The binder covered a face of single-stranded DNA-binding protein made mostly of β-strands and their adjoining loops, where exposed aromatic and aliphatic side chains lay among charged ones. All structures and binding effects described here were computed, and none was measured.

Target sequence: MAINVITVSGNLGKDCEQRWTPAGKAVASFSLPVKQGYGEHEKTSWVICKMFGAKAEKLPEHLKKGMKVTVTGEFIMEEWTGQDGNKRSAPVIIVNQLDFSNNQAGSQKPQTQQAPARNEPPMDFDYDVPF

Starting sequence of the 72-residue helical minibinder: SYFDELEKILEKYVEFIVLTLPDKEAGRFFDGMLNALEIMAKNDPDNADEYQMIIQSIPTDFLMYKDIKRNQ

Structure prediction before any mutation:
């Protein structure tokens, strides 16, 4: 067993897509631009977030273009065969947890200071903020 | 808008190739579509950001339809 956890945030570039398999199971996904770096060195990486089961049934109606979301899940590069037989791939997160908010671009001064640290666990060593 | 309609057309194309072709061929056709979009972006610099938005988001549809097909 290996550790595989990724947590990223970004704003949806388009509405979340929801579809149903012939067996009646929901699948849903959306593309998420994730920024890294600052200023002129800032780069954007697009990742695909996939949801199955209850999340795929319930969440897509709330996941609209422009909304900020934070996902935690498992990372994988999914592959396919390209035009000349070469492998192509895309980064995918299999979503375990998702958090979102309805930020309006024109009215937010969402917070004037940095988000606070979250929670503090029952550490018997140091007090730390594990997640 | 032109790009909203383009994206709708491309999504339907992706659904068609994934659900009707063998997986290997669907991948080849999808890759060809992405390459075509890159060329369109180069030939239309005023709209390159719109093309790039589609290029970066449309693999989501491709992989979603592959998942749906796999669960048939």
């Amino acid at each position: 067993m290996a550790i595989n956890v990724i947590t990223v945030s970004g704003n949806l570039g388009k509405d979340c897509e929801q579809r149903w398999t012939p067996a009646g199971k929901a699948v849903a996904s959306f593309s998420l631009p994730v920024k890294q770096g600052y200023g002129e060195h800032e780069k954007t990486s697009w990742v695909i977030c996939k949801m199955f089961g209850a999340k795929a049934e319930k969440l897509p109606e709330h996941l609209k273009k422009g909304m900020k979301v934070t996902v935690t899940g498992e990372f994988i590069m999914e592959e396919w065969t390209g035009q000349d037989g070469n492998k192509r791939s895309a980064p995918v997160i299999i979503v375990n947890q998702l958090d979102f908010s309805n930020n309006q671009a024109g009215s937010q001064k969402p917070q004037t200071q940095q988000a606070p640290a979250r929670n503090e666990p029952p550490m018997d060593f140091d007090y730390d903020v594990p997640f | 808008s032109y790009f909203d309609e383009l994206e709708k057309i491309l999504e339907k194309y992706v659904e068609f190739i994934v659900l009707t072709l063998p997986d290997k061929e669907a991948g080849r056709f999808f890759d060809g579509m992405l390459n075509a979009l890159e060329i369109m972006a180069k030939n239309d610099p005023d709209n390159a950001d719109e093309y790039q938005m589609i290029i970066q988001s449309i693999p989501t549809d491709f992989l979603m339809y592959k998942d749906i097909k796999r669960n048939q």

In the starting model, binder helix 3 lay across target W46 and I48 and reached R19. Helix 2 met the target stretch from W80 to R88, and helix 1 formed salt bridges with target K14 and R19. Each mutant was made from, and compared with, the parent sequence, meaning the best design up to that point.

F30W, in binder helix 2, greatly reduced predicted binding. The phenylalanine had rested against target W80, whereas the mutant could not be placed on the target with confidence. The larger indole may not have fitted the space beside W80. The mutation was dropped.

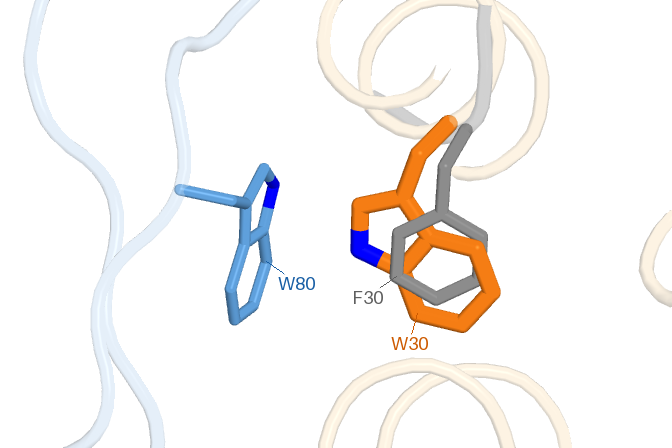
F30W beside target W80, with the mutant laid onto the parent's pose, the old side chain in gray, the new one in orange and target residues in blue. Throughout, dashed lines are the polar contacts of just the one model drawn; a bond that most other predictions lack is treated as absent in the text.

Y65F, in helix 3, left predicted binding unchanged. Removing the hydroxyl cost a hydrogen bond to target R19, but the ring lay against that arginine instead. The two interactions seemed to be of similar value, and the parent kept its tyrosine.

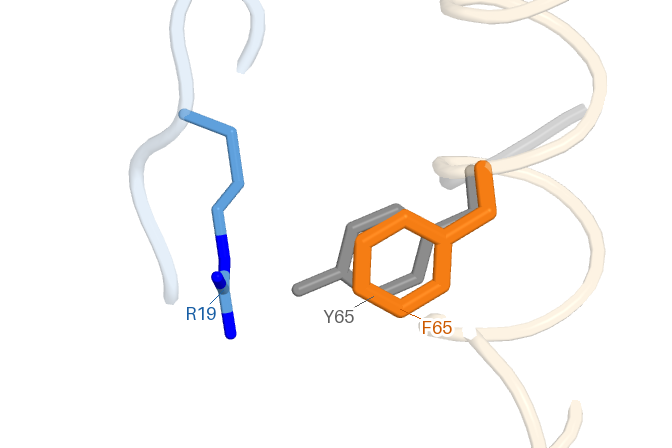
Y65F and target R19.

The G32A mutant was predicted to bind more tightly. Glycine in helix 2 had only grazed target Q83, while alanine packed against it, although binder R28 lost contact with target G82. The methyl group probably filled a small gap and may also have steadied the helix. This mutant became the parent sequence.

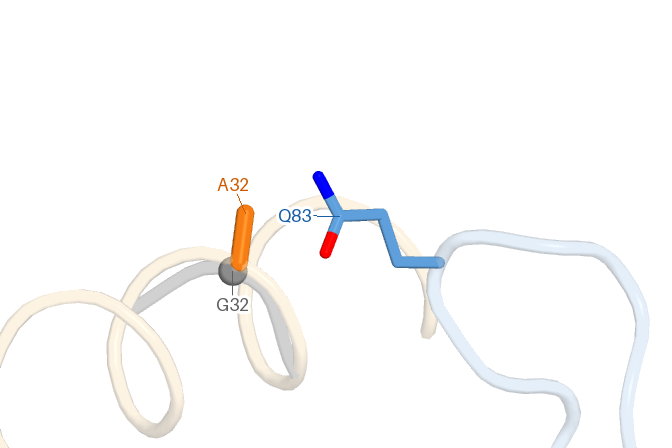
G32A next to target Q83.

With P59I, predicted binding improved. Proline in helix 3 had hardly reached target I48, but isoleucine made a nonpolar contact with it, and binder L63 gained one with target W80. Binder E11 switched its salt bridge from target K14 to R19, D61 moved away from the like-charged target E17, and D67 stopped packing against target K50. Better hydrophobic coverage and the removal of a proline from the helix were both plausible causes. The mutation was carried forward.

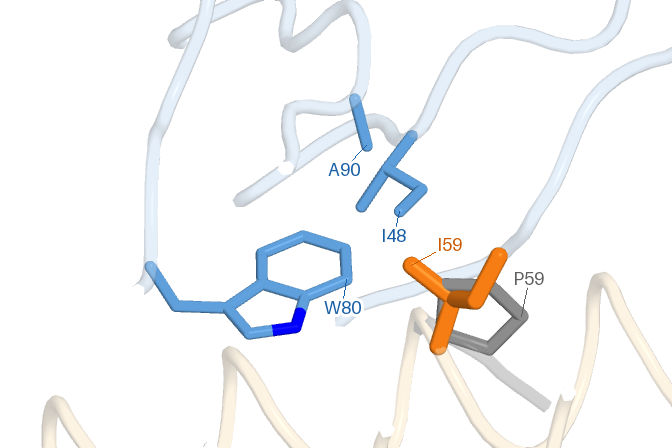
P59I with target I48, W80 and A90.

Y65F, made again in the new parent, had no appreciable effect on predicted binding. Packing once more replaced the hydrogen bond to target R19, and binder I68 lost touch with target T21. The hydroxyl appeared dispensable in both backgrounds, but the parent stayed as it was.

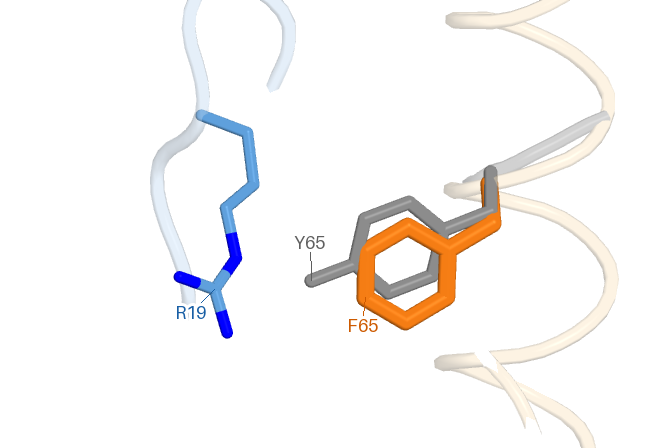
Y65F near target R19.

Predicted binding was unchanged by Q56S in helix 3. Serine touched target W46, as glutamine had. Elsewhere, binder L34, N35 and E38 gained packing, a hydrogen bond and a salt bridge, respectively, with target R88. These additions brought no net benefit, and the mutant was set aside.

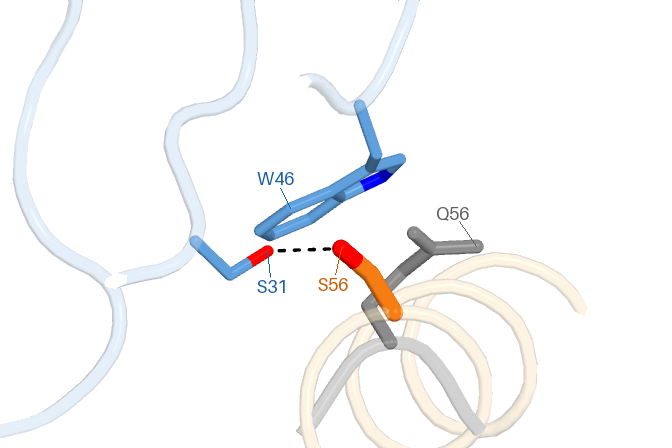
Q56S with target S31 and W46.

The Q56W mutant was predicted to bind about as tightly as the parent. Tryptophan kept the contact with target W46 and extended to I48 and P91. Binder E11 returned from target R19 to K14, and D61 again approached target E17. That charge repulsion may have offset the wider contact. Glutamine was retained.

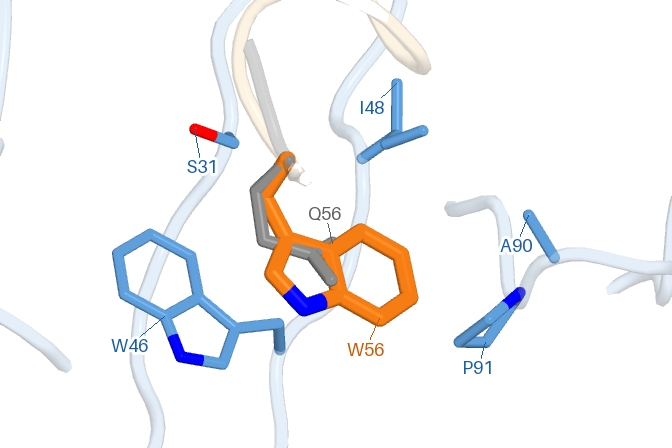
Q56W among target S31, W46, I48, A90 and P91.

E7M, in helix 1, improved predicted binding. Glutamate had both packed against target K14 and formed a salt bridge with it. Methionine kept only the packing, which suits the hydrocarbon stem of a lysine, and binder E11 left target R19 to take over the salt bridge. Binder L34 and N35 also engaged target R88, though they had done so in Q56S without benefit. One reading was that K14 was better served by one nonpolar neighbor and one acid. This became the parent sequence.

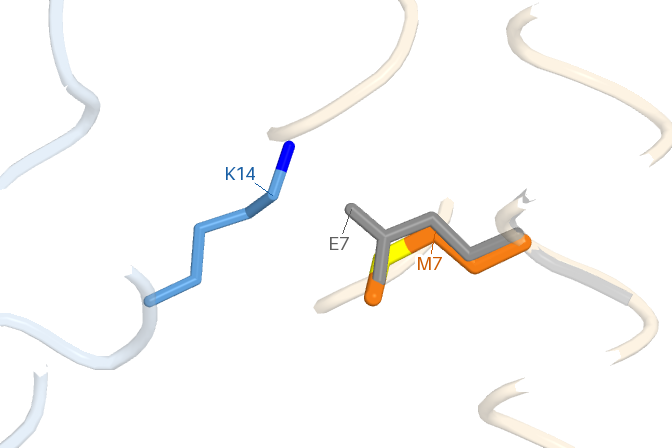
E7M at target K14, with the old binder laid onto the new pose.

M33L made no real difference to predicted binding. Neither side chain at this helix 2 position had a lasting contact with the target, so the interface apparently had little to gain from the exchange. It was not kept.

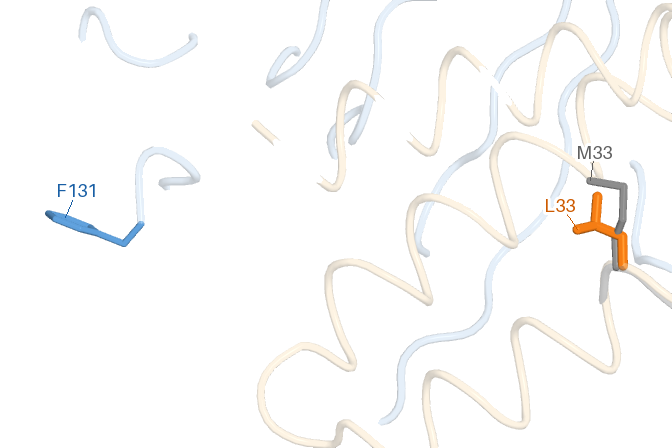
M33L and target F131.

The Q56N mutant was predicted to bind more weakly. Asparagine still touched target W46, while binder Q52 lost its contact with that ring and M64 gained one with target V27. Asparagine is poorly suited to helices, which may have contributed, but the contacts gave no clear explanation, since serine and tryptophan had both been tolerated in the previous parent. The mutation was discarded.

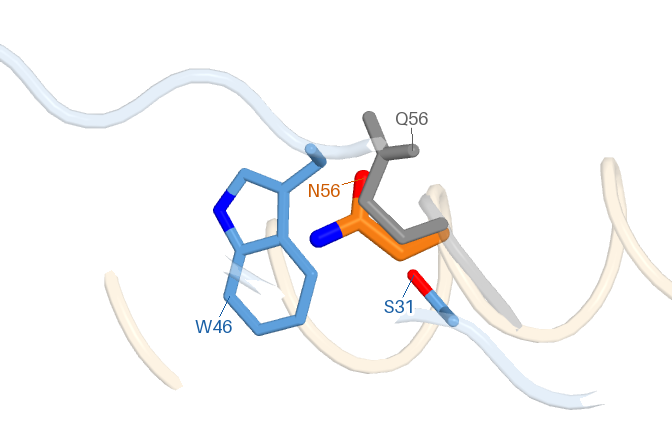
Q56N with target S31 and W46.

After F29L, in helix 2, predicted binding was unchanged. Neither phenylalanine nor leucine made a persistent target contact. Binder Y65 stopped packing against target R19, at no evident cost, and the parent was retained.

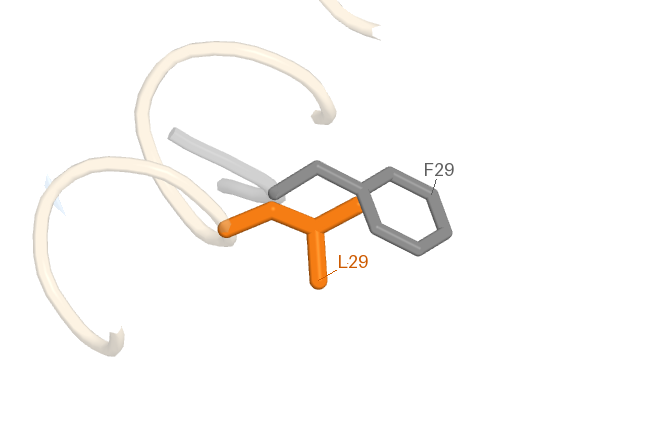
F29L, with no target residue close enough to be drawn.

Y13S and L63N together reduced predicted binding sharply. Position 13, in helix 1, had no stable target contact with either side chain. In helix 3, leucine had lain against target W80, whereas asparagine touched I48, and binder I59 lost its own contact with I48. A polar amide probably suited this hydrophobic patch poorly, but losing the tyrosine could also have weakened the binder's fold. The two effects could not be separated, and neither mutation was kept.

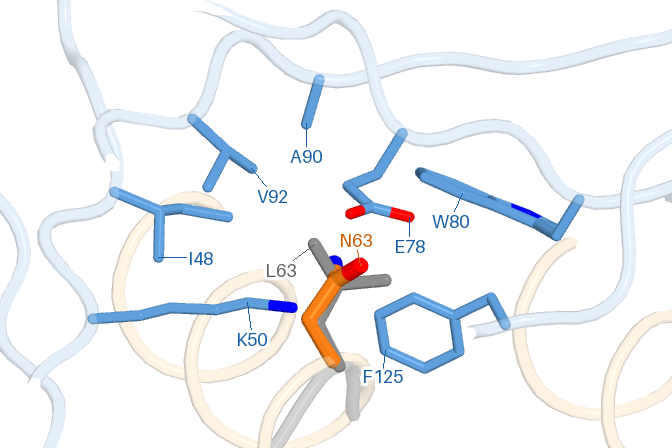
L63N among target I48, K50, E78, W80, A90, V92 and F125.

The double mutant Q56A with K66R, both in helix 3, was predicted to bind more tightly. Alanine preserved the contact with target W46, although binder Q52 lost its own. Lysine 66 had found no regular partner, whereas arginine formed a salt bridge with target E78 and a hydrogen bond to the backbone of target E79. A guanidinium group is well suited to serving both at once, and alanine favors helices, but neither mutation was tested alone, so the gain belonged to the pair. Both entered the parent sequence.

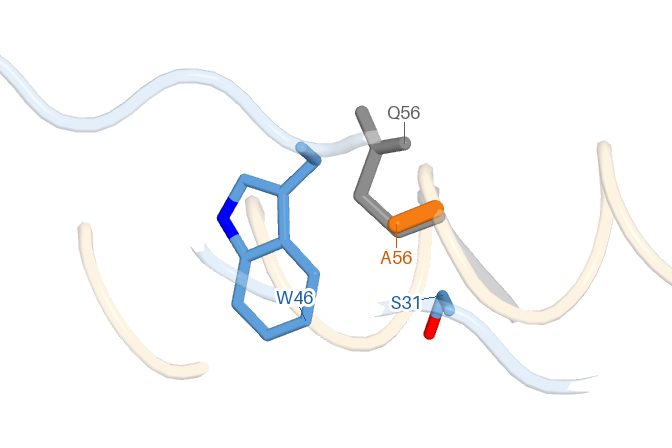
Q56A with target S31 and W46.

K24E combined with R28K, both in helix 2, left predicted binding where it was. Position 24 only brushed target T81 with either charge. Arginine 28 had packed against target Q83, while lysine merely skimmed T81, G82 and Q83. The pair was not adopted.

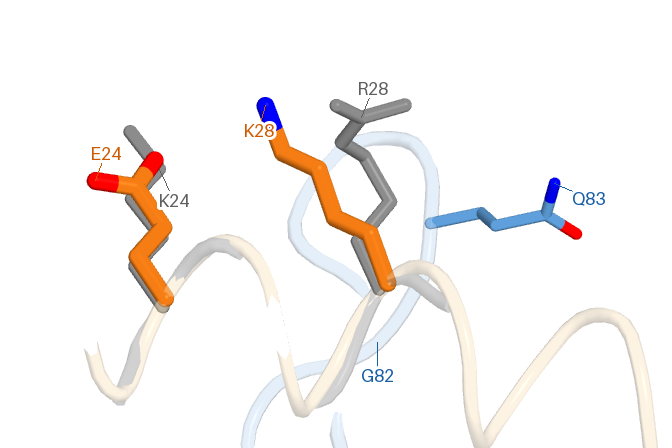
R28K and K24E, with target G82 and Q83.

For K24E alone, predicted binding was unchanged. Glutamate stayed at the fringe of target T81, as lysine had, probably too loosely engaged for the charge reversal to matter. The parent kept its lysine.

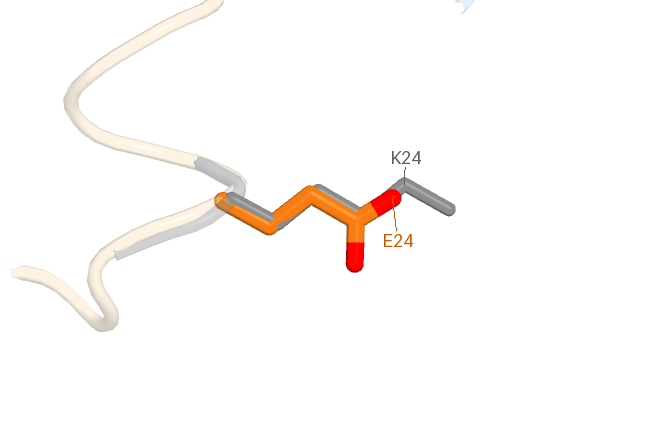
K24E, with no target residue near enough to be drawn.

The N35Q mutant was predicted to bind neither more tightly nor more weakly. Asparagine in helix 2 had hydrogen-bonded to target Q83 and R88, and the longer glutamine kept only the bond to Q83. The bond to R88 seemed to add little, and the mutation was not taken up.

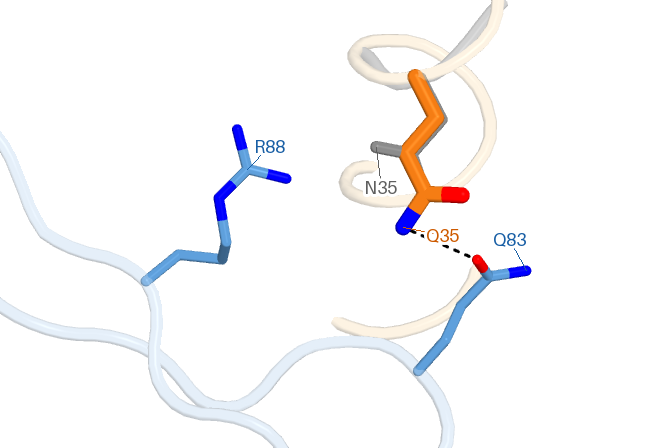
N35Q with target Q83 and R88.

R28K on its own did not shift predicted binding. Packing against target Q83 again gave way to glancing contact with T81, G82 and Q83, suggesting that this edge of the interface did not depend on the arginine. The parent was retained.

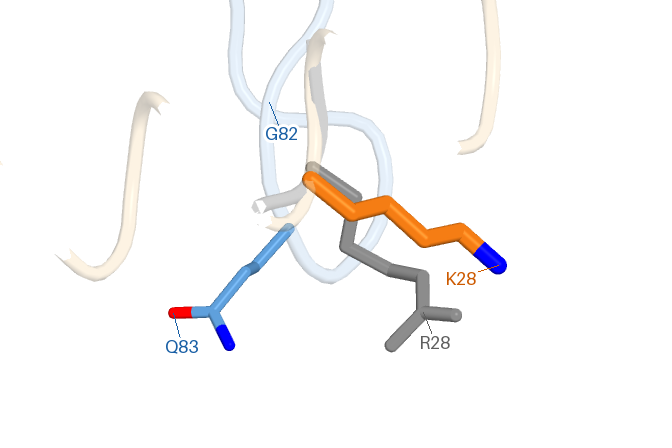
R28K beside target G82 and Q83.

The best design carried E7M, G32A, Q56A, P59I and K66R. It was predicted to bind far more tightly than the starting design, with a confidently modelled interface.

Final sequence: SYFDELMKILEKYVEFIVLTLPDKEAGRFFDAMLNALEIMAKNDPDNADEYQMIIASIITDFLMYRDIKRNQ

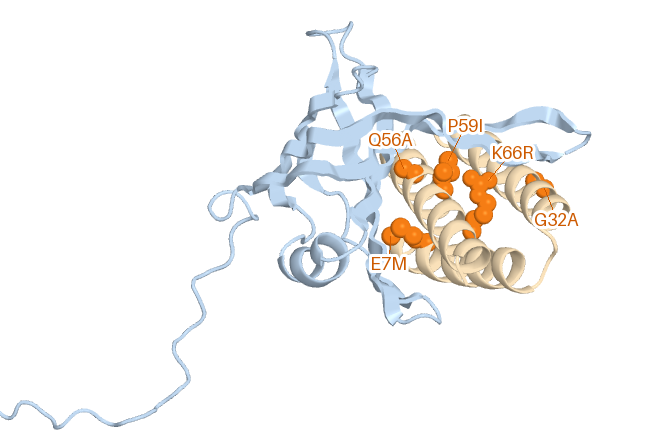
The final complex, with the target in pale blue, the binder in pale orange and side chains that differ from the start as orange spheres.

Overall, the predictions favored a nonpolar center over target I48 and W80, supplied by binder F30, I59, F62 and L63. Around it they favored methionine at binder position 7 against target K14 with E11 as the charge partner, alanine at 32 near target Q83, and, as a pair, alanine at 56 on target W46 and arginine at 66 by target E78. Binder T60 on target S29, F30 and I48, and the salt bridges from D31 to target R88 and D67 to target K50, persisted from start to finish but were never tested by mutation.

The substitutions tried at binder positions 24, 28, 29, 33, 35 and 65 were neutral, and extra contacts alone did not ensure tighter predicted binding. The predictions argued against tryptophan at 30, asparagine at 56, a return to glycine at 32 or proline at 59, and the combination of serine at 13 with asparagine at 63.